Scientist: The starting design is an antibody Fv against a bacterial target, Protein YjdM C-terminal domain-containing protein.

Target sequence: MAVVDVNGVELQSGDNIVVIKDLKLKGSKNSVKQGTKAKIRLTKNENEVECKLDKLGTVVLKTEFIRKA

Starting design: VH: EVQLLESGGGLVQPGGSLRLSCAASGFTVSSYRMSWVRQAPGKGLEWVSSISDGSDSTYYADSVKGRFTISRDNSKNTLYLQMNSLRAEDTAVYYCARALSKSKLSQFDMGVWGQGTTVTVSS VL: QAVLTQPASLSASPGASASLTCTLRSGFSVGGYVIYWYQQKPGSPPQYLLRYLSDSNKQQGSGVPSRFSGSKDASANAGILLISGLQSEDEADYYCMIVDNQLAVFGGGTKLTVL

Backbone model:
């Protein structure tokens, strides 16, 4: 199973990424702003990654909205 | 044997519409990222549109956004390009292309191509 | 917006090497993009050759001879297709491509003549 960013670049746990557009979090009024940087962990779902964000805790981001930094 | 066969090209006046079809055989069209790429006479390749595997995510070049719609009909194993408000600069051979494999690493490799169908937009 | 620039033509002798460049517009760093390469002969659709991100992350298309290889020149902000041991059948148009935010972008193509 391979996980890739919005440009087709392969991602691994521990990689740094940049969020490429404003994202609303499911079940919350909080959002993740374009330009937010995070270190990721791969999941079992090839279309998403996990990361910990300040004040938001652990969030799941779709790979179509992130770019490897 | 994996094959793609485009059809639906022809002569149309500016402002007109055409729908291109790409009949797939040897694979399930919904399992792969599919794309349309065009080539004007004597010119280079221009990506037009893509549709993601298994979802409704669609992507368009700025030159066609708002005028063209990519879609697929899984029951007919066929990819479509609806082209509206056609202009002279849309004159080209239109190719249907499939991703090289189901792997995310190869989803953007256009590994299987049809022979193309010709669209001519002329008064 | 990403733009790829290729020289319009290139000539090289049989048995020599050709280095086809694919320059990415300033503001975009070639090191962060996978560079895809396609060959097109007259009257035929394009054919996939290879992709290159780095020496440890590249892929050769099925049936593509090993004399075709990809690389990058970071100082020129360019992807490179190297064809060694040129043969007459290598005479074709060559296109580079990247993906930027799910959008594919082709270069203008290079016509390679083998003389």
């Amino acid at each position: 199973m391979a996980v890739v960013d919005v440009n087709g670049v392969e991602l691994q746990s521990g990689d740094n990424i940049v969020v490429i557009k404003d994202l609303k979090l499911k079940g919350s009024k909080n959002s993740v702003k374009q330009g937010t940087k995070a270190k990721i962990r791969l999941t079992k779902n090839e279309n998403e990654v996990e990361c910990k964000l300040d004040k938001l805790g652990t969030v799941v981001l779709k790979t179509e909205f992130i770019r490897k930094a | 044997e994996v094959q793609l066969l485009e059809s639906g090209g022809g002569l149309v006046q500016p402002g007109g519409s055409l729908r291109l079809s790409c009949a797939a055989s040897g694979f399930t069209v919904s399992s792969y990222r599919m794309s349309w790429v065009r080539q004007a006479p004597g010119k280079g390749l221009e990506w037009v549109s893509s549709i993601s595997d298994g979802s409704d995510s669609t992507y368009y070049a700025d030159s066609v956004k708002g005028r063209f719609t990519i879609s697929r009909d899984n029951s007919k194993n066929t990819l479509y390009l609806q082209m509206n408000s056609l202009r002279a600069e849309d004159t080209a051979v239109y190719y249907c292309a499939r991703a090289l494999s189901k792997s995310k690493l190869s989803q953007f490799d256009m590994g299987v191509w049809g022979q193309g169908t010709t669209v001519t937009v002329s008064s | 917006q990403a733009v790829l620039t290729q020289p319009a033509s290139l000539s090289a002798s049989p048995g020599a090497s050709a280095s086809l460049t694919c320059t990415l517009r300033s503001g975009f760093s070639v090191g962060g993009y996978v560079i895809y390469w396609y060959q097109q002969k007259p009257g035929s659709p394009p054919q996939y050759l290879l992709r290159y991100l780095s020496d440890s992350n590249k892929q050769q298309g099925s049936g593509v001879p090993s004399r075709f290889s990809g690389s990058k020149d970071a100082s020129a902000n360019a992807g490179i297709l190297l064809i060694s041991g040129l043969q007459s059948e290598d005479e074709a148009d060559y296109y580079c491509m990247i993906v930027d935010n799910q959008l594919a972008v082709f270069g203008g193509g290079t016509k390679l003549t083998v003389l």

How does the antibody sit?

Colleague: Every structure and binding effect we discuss is computed rather than measured. With each chain numbered sequentially, the Fv centres on the target loop around Val6, Asn7 and Gly8. Light-chain Tyr33 and Val99 rest against target Asn7, while light-chain Asn101 and Gln102 make backbone hydrogen bonds to target Asn7 and Val6, respectively. In heavy-chain CDR-H3, Phe108 covers target Gly8, Leu105 meets target Ala2 and Glu10, and Lys104 lies against target Val4 and Glu46 and hydrogen-bonds to Asn47.

Scientist: Is light-chain N101E, in CDR-L3, bad news for binding?

Colleague: No, the prediction is neutral. Glutamate keeps the backbone bond to target Asn7, which needs no particular side chain. It adds contact with target Val6 and Ile20 to no clear benefit, so the starting design remains the running best.

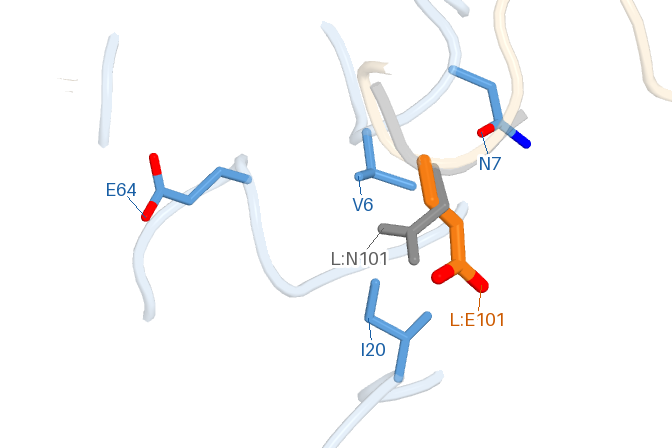
Light-chain N101E is shown with the old side chain in gray, the new in orange, and target Val6, Asn7, Ile20 and Glu64 in blue. These views use one predicted model apiece and draw its polar contacts as dashes; a bond that most other predictions lack is treated as absent in the text.

Scientist: Does heavy-chain F108P damage binding?

Colleague: It does; predicted binding suffers greatly, and the change is dropped. The variant cannot be placed reliably on the target. Proline removes the ring covering target Gly8 and constrains the CDR-H3 backbone, and either effect could be responsible.

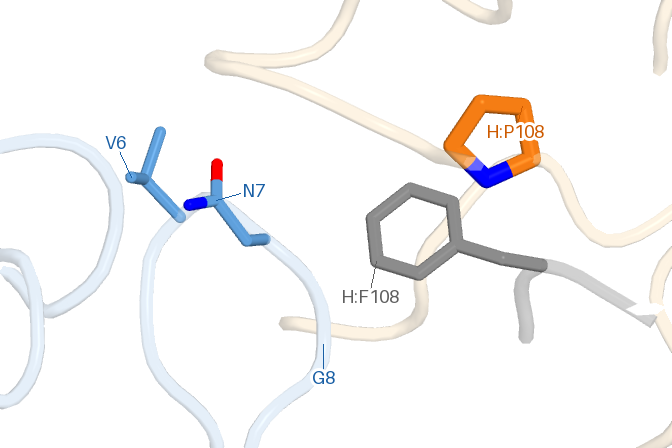
Heavy-chain F108P is laid onto the earlier pose beside target Val6, Asn7 and Gly8.

Scientist: Does light-chain N57R with Q102I retain, exceed or fall short of the running best's binding?

Colleague: It is predicted to fall far short, with no dependable binding position. Light-chain Asn57, in CDR-L2, only grazes target Glu10, whereas Gln102 holds target Val6 through packing and a backbone bond. Branched isoleucine might disturb that arrangement, but the trial cannot separate the changes. Neither is kept.

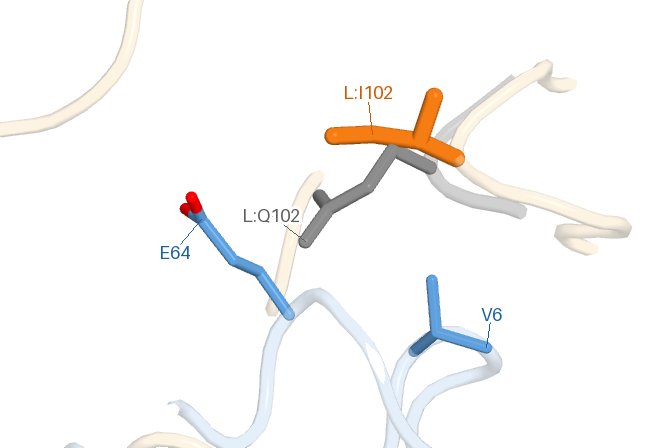
Light-chain Q102I is overlaid on the earlier pose near target Val6 and Glu64.

Scientist: In which direction do heavy-chain K104H and Q107N, with light-chain V99W and Q102V, push binding?

Colleague: Steeply downward in the prediction, so all are discarded. Heavy-chain Gln107 only brushes target Val4, but the other original residues make firmer contacts, including with target Asn47, Asn7 and Val6. Tryptophan may crowd target Asn7, though without a trustworthy complex that is a guess.

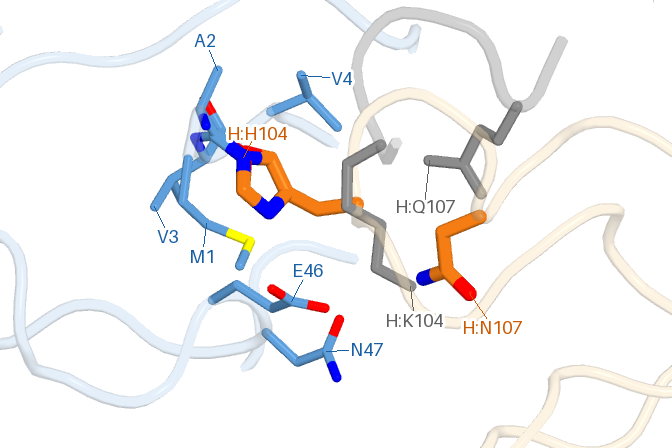
Heavy-chain K104H and Q107N appear with target residues including Ala2, Val4, Glu46 and Asn47.

Scientist: Would you expect light-chain Q102E to destabilise the complex?

Colleague: No, predicted stability stays about the same. Glutamate has nearly the shape of glutamine and preserves both the packing and the backbone bond with target Val6. The charge seems tolerated, and the running best stands.

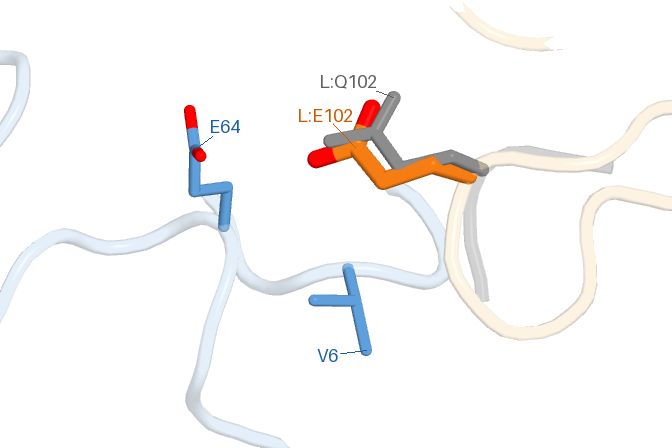
Light-chain Q102E is shown beside target Val6 and Glu64.

Scientist: In what direction, if any, would light-chain L53Y move binding?

Colleague: Upward, by the prediction. Leucine at this CDR-L2 position scarcely reaches target Val9. Tyrosine settles against it, and light-chain Val34 now meets it too. The larger ring probably gives that hydrophobic side chain better cover. This becomes the running best.

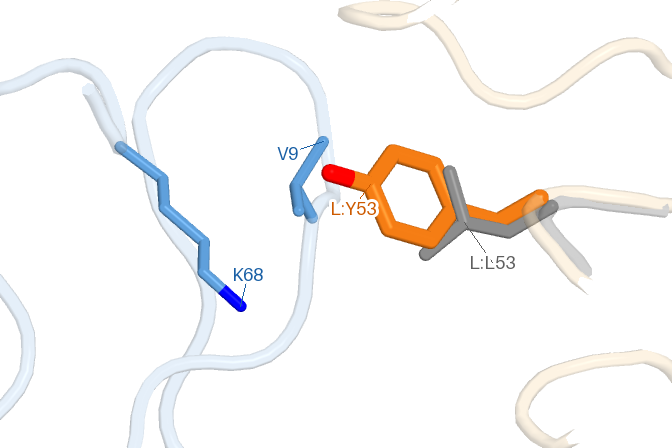
Light-chain L53Y is shown with target Val9 and Lys68.

Scientist: Is heavy-chain K104L with light-chain N101R bad news for binding?

Colleague: Yes, predicted binding suffers badly, and no convincing complex emerges. Leucine cannot reproduce the lysine's hydrogen bond to target Asn47, while arginine adds bulk and charge where the asparagine meets target Val6 and Asn7. Either could matter, and both are dropped.

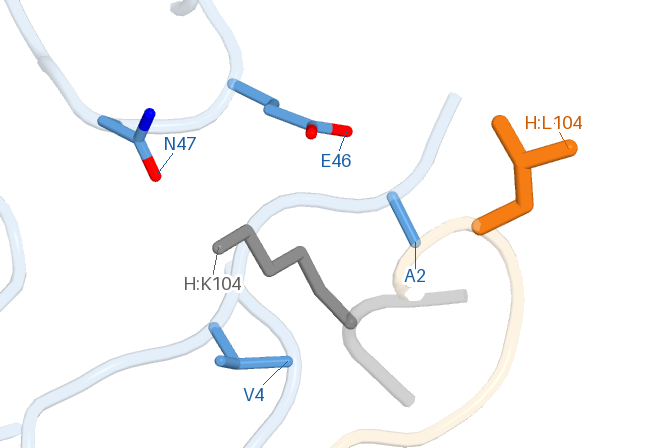
Heavy-chain K104L is laid onto the earlier pose near target Ala2, Val4, Glu46 and Asn47.

Scientist: Do light-chain V34N and Q102R together damage binding?

Colleague: They don't; modelled binding improves. In CDR-L1, Asn34 trades valine's contact with target Val9 for a hydrogen bond to the backbone of target Gly8. Light-chain Arg102 gives up the backbone bond to target Val6 but lies against it, and reaches target Glu64 with a salt bridge and a hydrogen bond to its backbone. Heavy-chain Lys104 also picks up target Ala2. The new polar contacts plausibly help, though the credit cannot be divided. Both changes join L53Y in the running best.

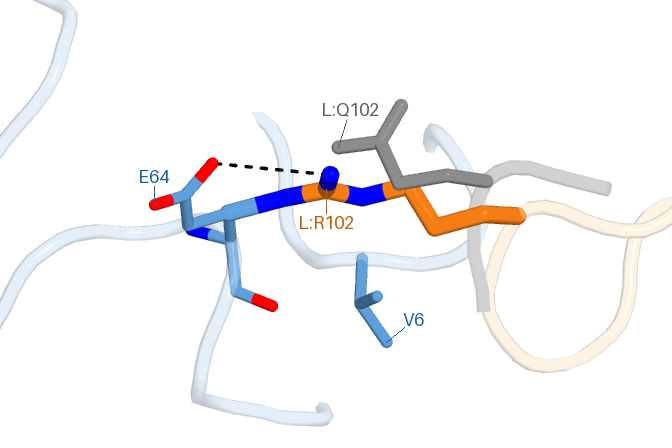
Light-chain Q102R appears with target Val6 and Glu64.

Scientist: Does heavy-chain V29F match, beat or trail the running best?

Colleague: It trails far behind in predicted binding and is not kept. Neither residue at this CDR-H1 position holds a lasting contact with the target. Yet heavy-chain Lys104 loses target Ala2, Val4 and Asn47, while heavy-chain Leu105 gains target Val3, Val4 and Asn47. The bulky ring may alter packing within the antibody and shift the interface indirectly.

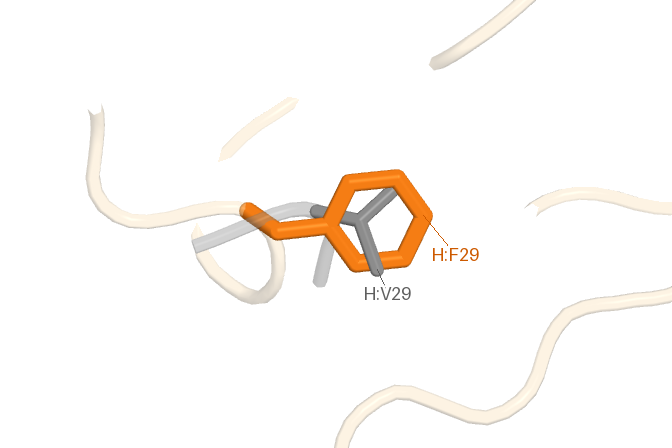
Heavy-chain V29F is shown with the old binder laid onto the new pose and no target residue near enough to draw.

Scientist: Which way does light-chain Y53F push binding?

Colleague: Downward in the prediction, so tyrosine stays. Phenylalanine still covers target Val9 and even adds target Lys68, so the contacts don't explain the loss. The hydroxyl appears useful, although it has no evident hydrogen-bond partner on the target.

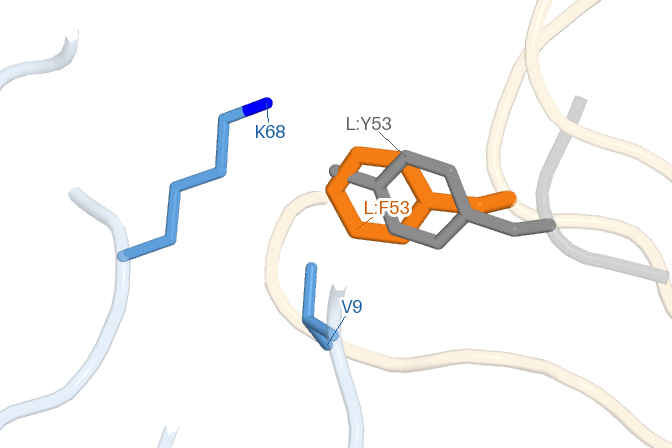
Light-chain Y53F appears beside target Val9 and Lys68.

Scientist: Would heavy-chain F108D with light-chain N34Y, V99L and R102L destabilise the complex?

Colleague: Yes, severe destabilisation is predicted, with no reliable arrangement to inspect. Aspartate replaces a ring lying on target Asn7 and Gly8, and the light-chain changes replace residues meeting target Gly8, Asn7, Val6 and Glu64. With so much of the centre altered, no single change can be blamed, and none is kept.

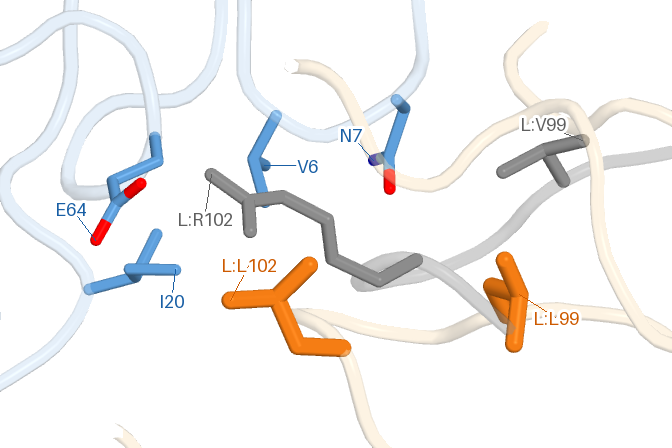
Light-chain R102L and V99L are shown with target Val6, Asn7, Ile20 and Glu64.

Scientist: Where, if anywhere, would light-chain G32P, N34D, Y53R and N57S move binding?

Colleague: Far downward, as computed, and the binding position becomes uncertain. Light-chain Gly32 and Asn57 only skim target Val9 and Glu10. The other changes put charges where neutral residues meet target Gly8 and Val9, which may be costly, and proline could also reshape CDR-L1. The running best is unchanged.

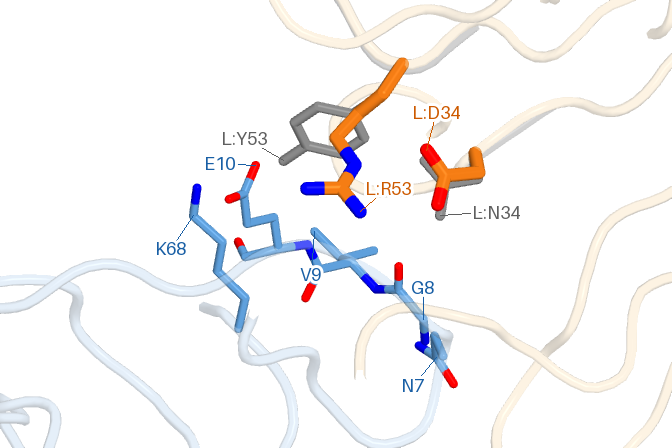
Light-chain Y53R and N34D are overlaid on the earlier pose near target Asn7, Gly8, Val9, Glu10 and Lys68.

Scientist: Is light-chain R102K bad news for binding?

Colleague: No, it is predicted to be neutral. Lysine loses arginine's contacts with target Glu64, but stays against target Val6 and restores the backbone bond there. Heavy-chain Lys104 lets go of target Ala2. The salt bridge therefore looks dispensable, though arginine remains in the running best.

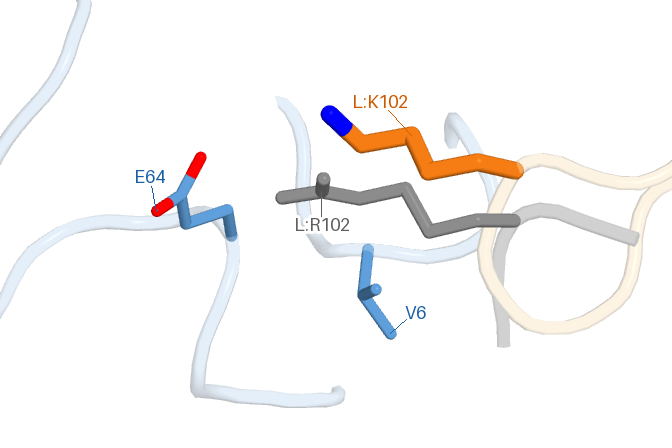
Light-chain R102K is shown near target Val6 and Glu64.

Scientist: Do light-chain G32D, N57S, D100H and N101E harm binding?

Colleague: They don't; predicted binding improves, and all are carried forward. Light-chain Glu101 keeps the backbone bond to target Asn7 and adds contact with target Ile20. The other light-chain residues remain peripheral: Asp32 brushes target Asn7 and Arg67 as well as Val9, Ser57 grazes target Glu10, and His100 grazes target Asn7. An acid near target Arg67 might help, but these contacts don't clearly explain the gain, and N101E alone is neutral in the starting design.

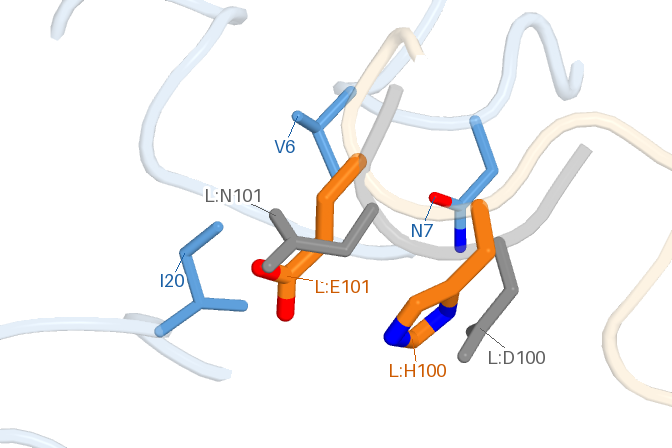
Light-chain N101E and D100H appear with target Val6, Asn7 and Ile20.

Scientist: Does light-chain N34D alone retain, exceed or fall short of the running best's binding?

Colleague: It falls far short in the prediction, yields no credible pose and is dropped. Asparagine can donate a hydrogen bond to the backbone of target Gly8. Aspartate is about the same size but is charged and normally cannot donate, which probably explains the difference.

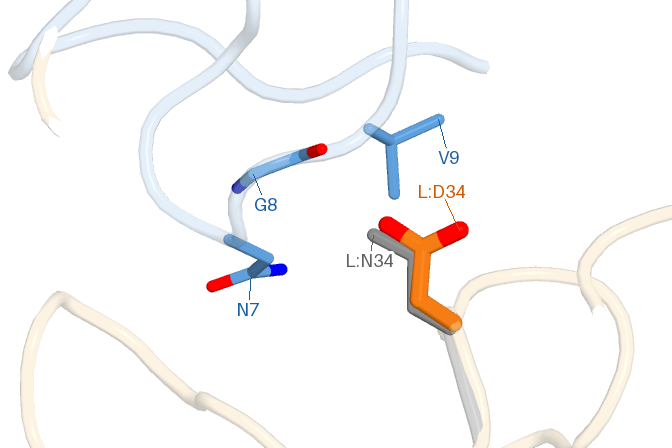
Light-chain N34D is laid onto the earlier pose beside target Asn7, Gly8 and Val9.

Scientist: In which direction does heavy-chain F108R with light-chain N34Q, Y53F and H100I push binding?

Colleague: Sharply downward, as modelled, so none is kept. Heavy-chain Arg108 stays on target Gly8 and adds a bond to the backbone of target Val6, but light-chain Arg102 loses the backbone bond it makes there in the running best. Light-chain Gln34 misses the bond to target Gly8, while Ile100 still only skims target Asn7. Y53F again adds target Lys68 and is already unfavorable alone. The losses may simply outweigh the new bond.

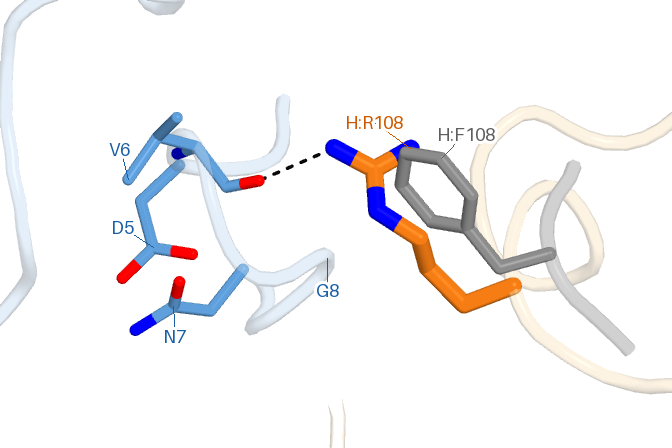
Heavy-chain F108R is shown with target Asp5, Val6, Asn7 and Gly8.

Scientist: Would you expect light-chain N34F to destabilise the complex?

Colleague: Yes, a large loss of stability is expected, so asparagine stays. Phenylalanine lies against target Gly8 and Val9 but cannot make the hydrogen bond. Since the starting valine also lacks that bond and is tolerated, the ring's bulk may add to the cost.

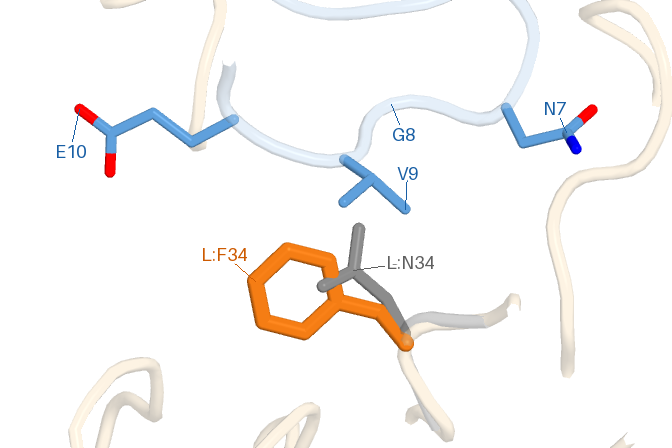
Light-chain N34F appears beside target Asn7, Gly8, Val9 and Glu10.

Scientist: In what direction, if any, would heavy-chain K104N move binding?

Colleague: In neither; predicted binding stays about level. Asparagine gives up target Val4, Glu46 and Asn47, but remains against target Ala2 and hydrogen-bonds to its backbone, which may compensate. The running best keeps lysine.

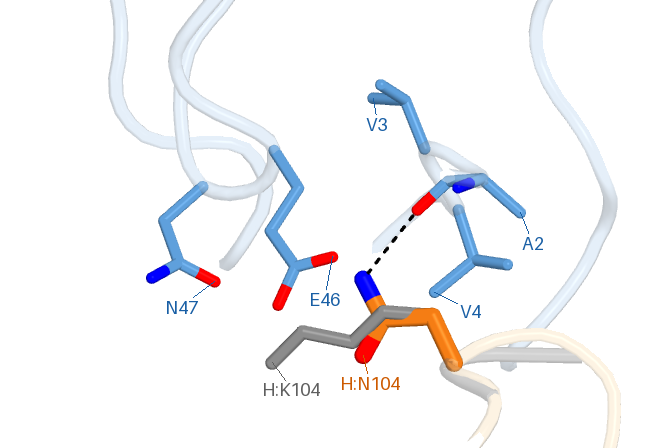
Heavy-chain K104N is shown with target Ala2, Val3, Val4, Glu46 and Asn47.

Scientist: Which design is best overall?

Colleague: The one with light-chain G32D, V34N, L53Y, N57S, D100H, N101E and Q102R, and an unchanged heavy chain. It is predicted to bind far better than the start, with a confidently modelled interface.

Final design: VH: EVQLLESGGGLVQPGGSLRLSCAASGFTVSSYRMSWVRQAPGKGLEWVSSISDGSDSTYYADSVKGRFTISRDNSKNTLYLQMNSLRAEDTAVYYCARALSKSKLSQFDMGVWGQGTTVTVSS VL: QAVLTQPASLSASPGASASLTCTLRSGFSVGDYNIYWYQQKPGSPPQYLLRYYSDSSKQQGSGVPSRFSGSKDASANAGILLISGLQSEDEADYYCMIVHERLAVFGGGTKLTVL

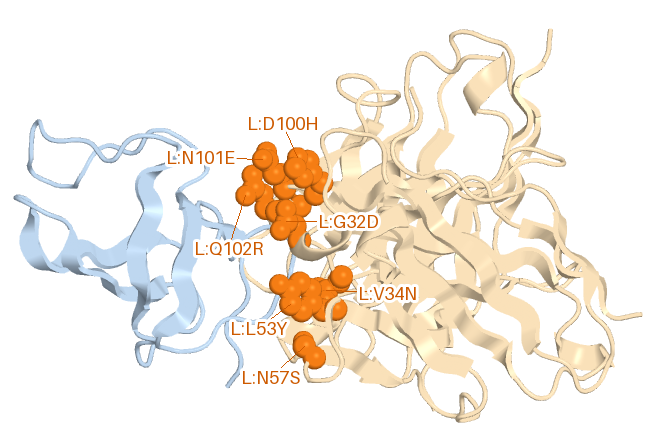
The whole final complex shows the target in pale blue, the binder in pale orange, and side chains that differ from the start as orange spheres.

Scientist: So what does this target want from a binder?

Colleague: The predictions favor a close fit around its loop from Val6 to Val9. On the light chain, that means a small neutral amide at 34 for the backbone of target Gly8, tyrosine at 53 against target Val9, and Tyr33 and Val99 beside target Asn7. Light-chain 101 and 102 bind through their backbones: asparagine or glutamate suits 101, and long polar side chains of either charge suit 102. The salt bridge to target Glu64 is absent from the final model.

On the heavy chain, the favored design keeps Phe108 over target Gly8, Leu105 against target Ala2 and Glu10, and a hydrogen-bonding side chain at 104, where lysine or asparagine serves.

The predictions disfavor aspartate or phenylalanine at light-chain 34, phenylalanine at light-chain 53, proline at heavy-chain 108, and phenylalanine at heavy-chain 29, even though it lies outside the interface. Aliphatic residues at light-chain 102 deserve caution too, although they appear only alongside other changes.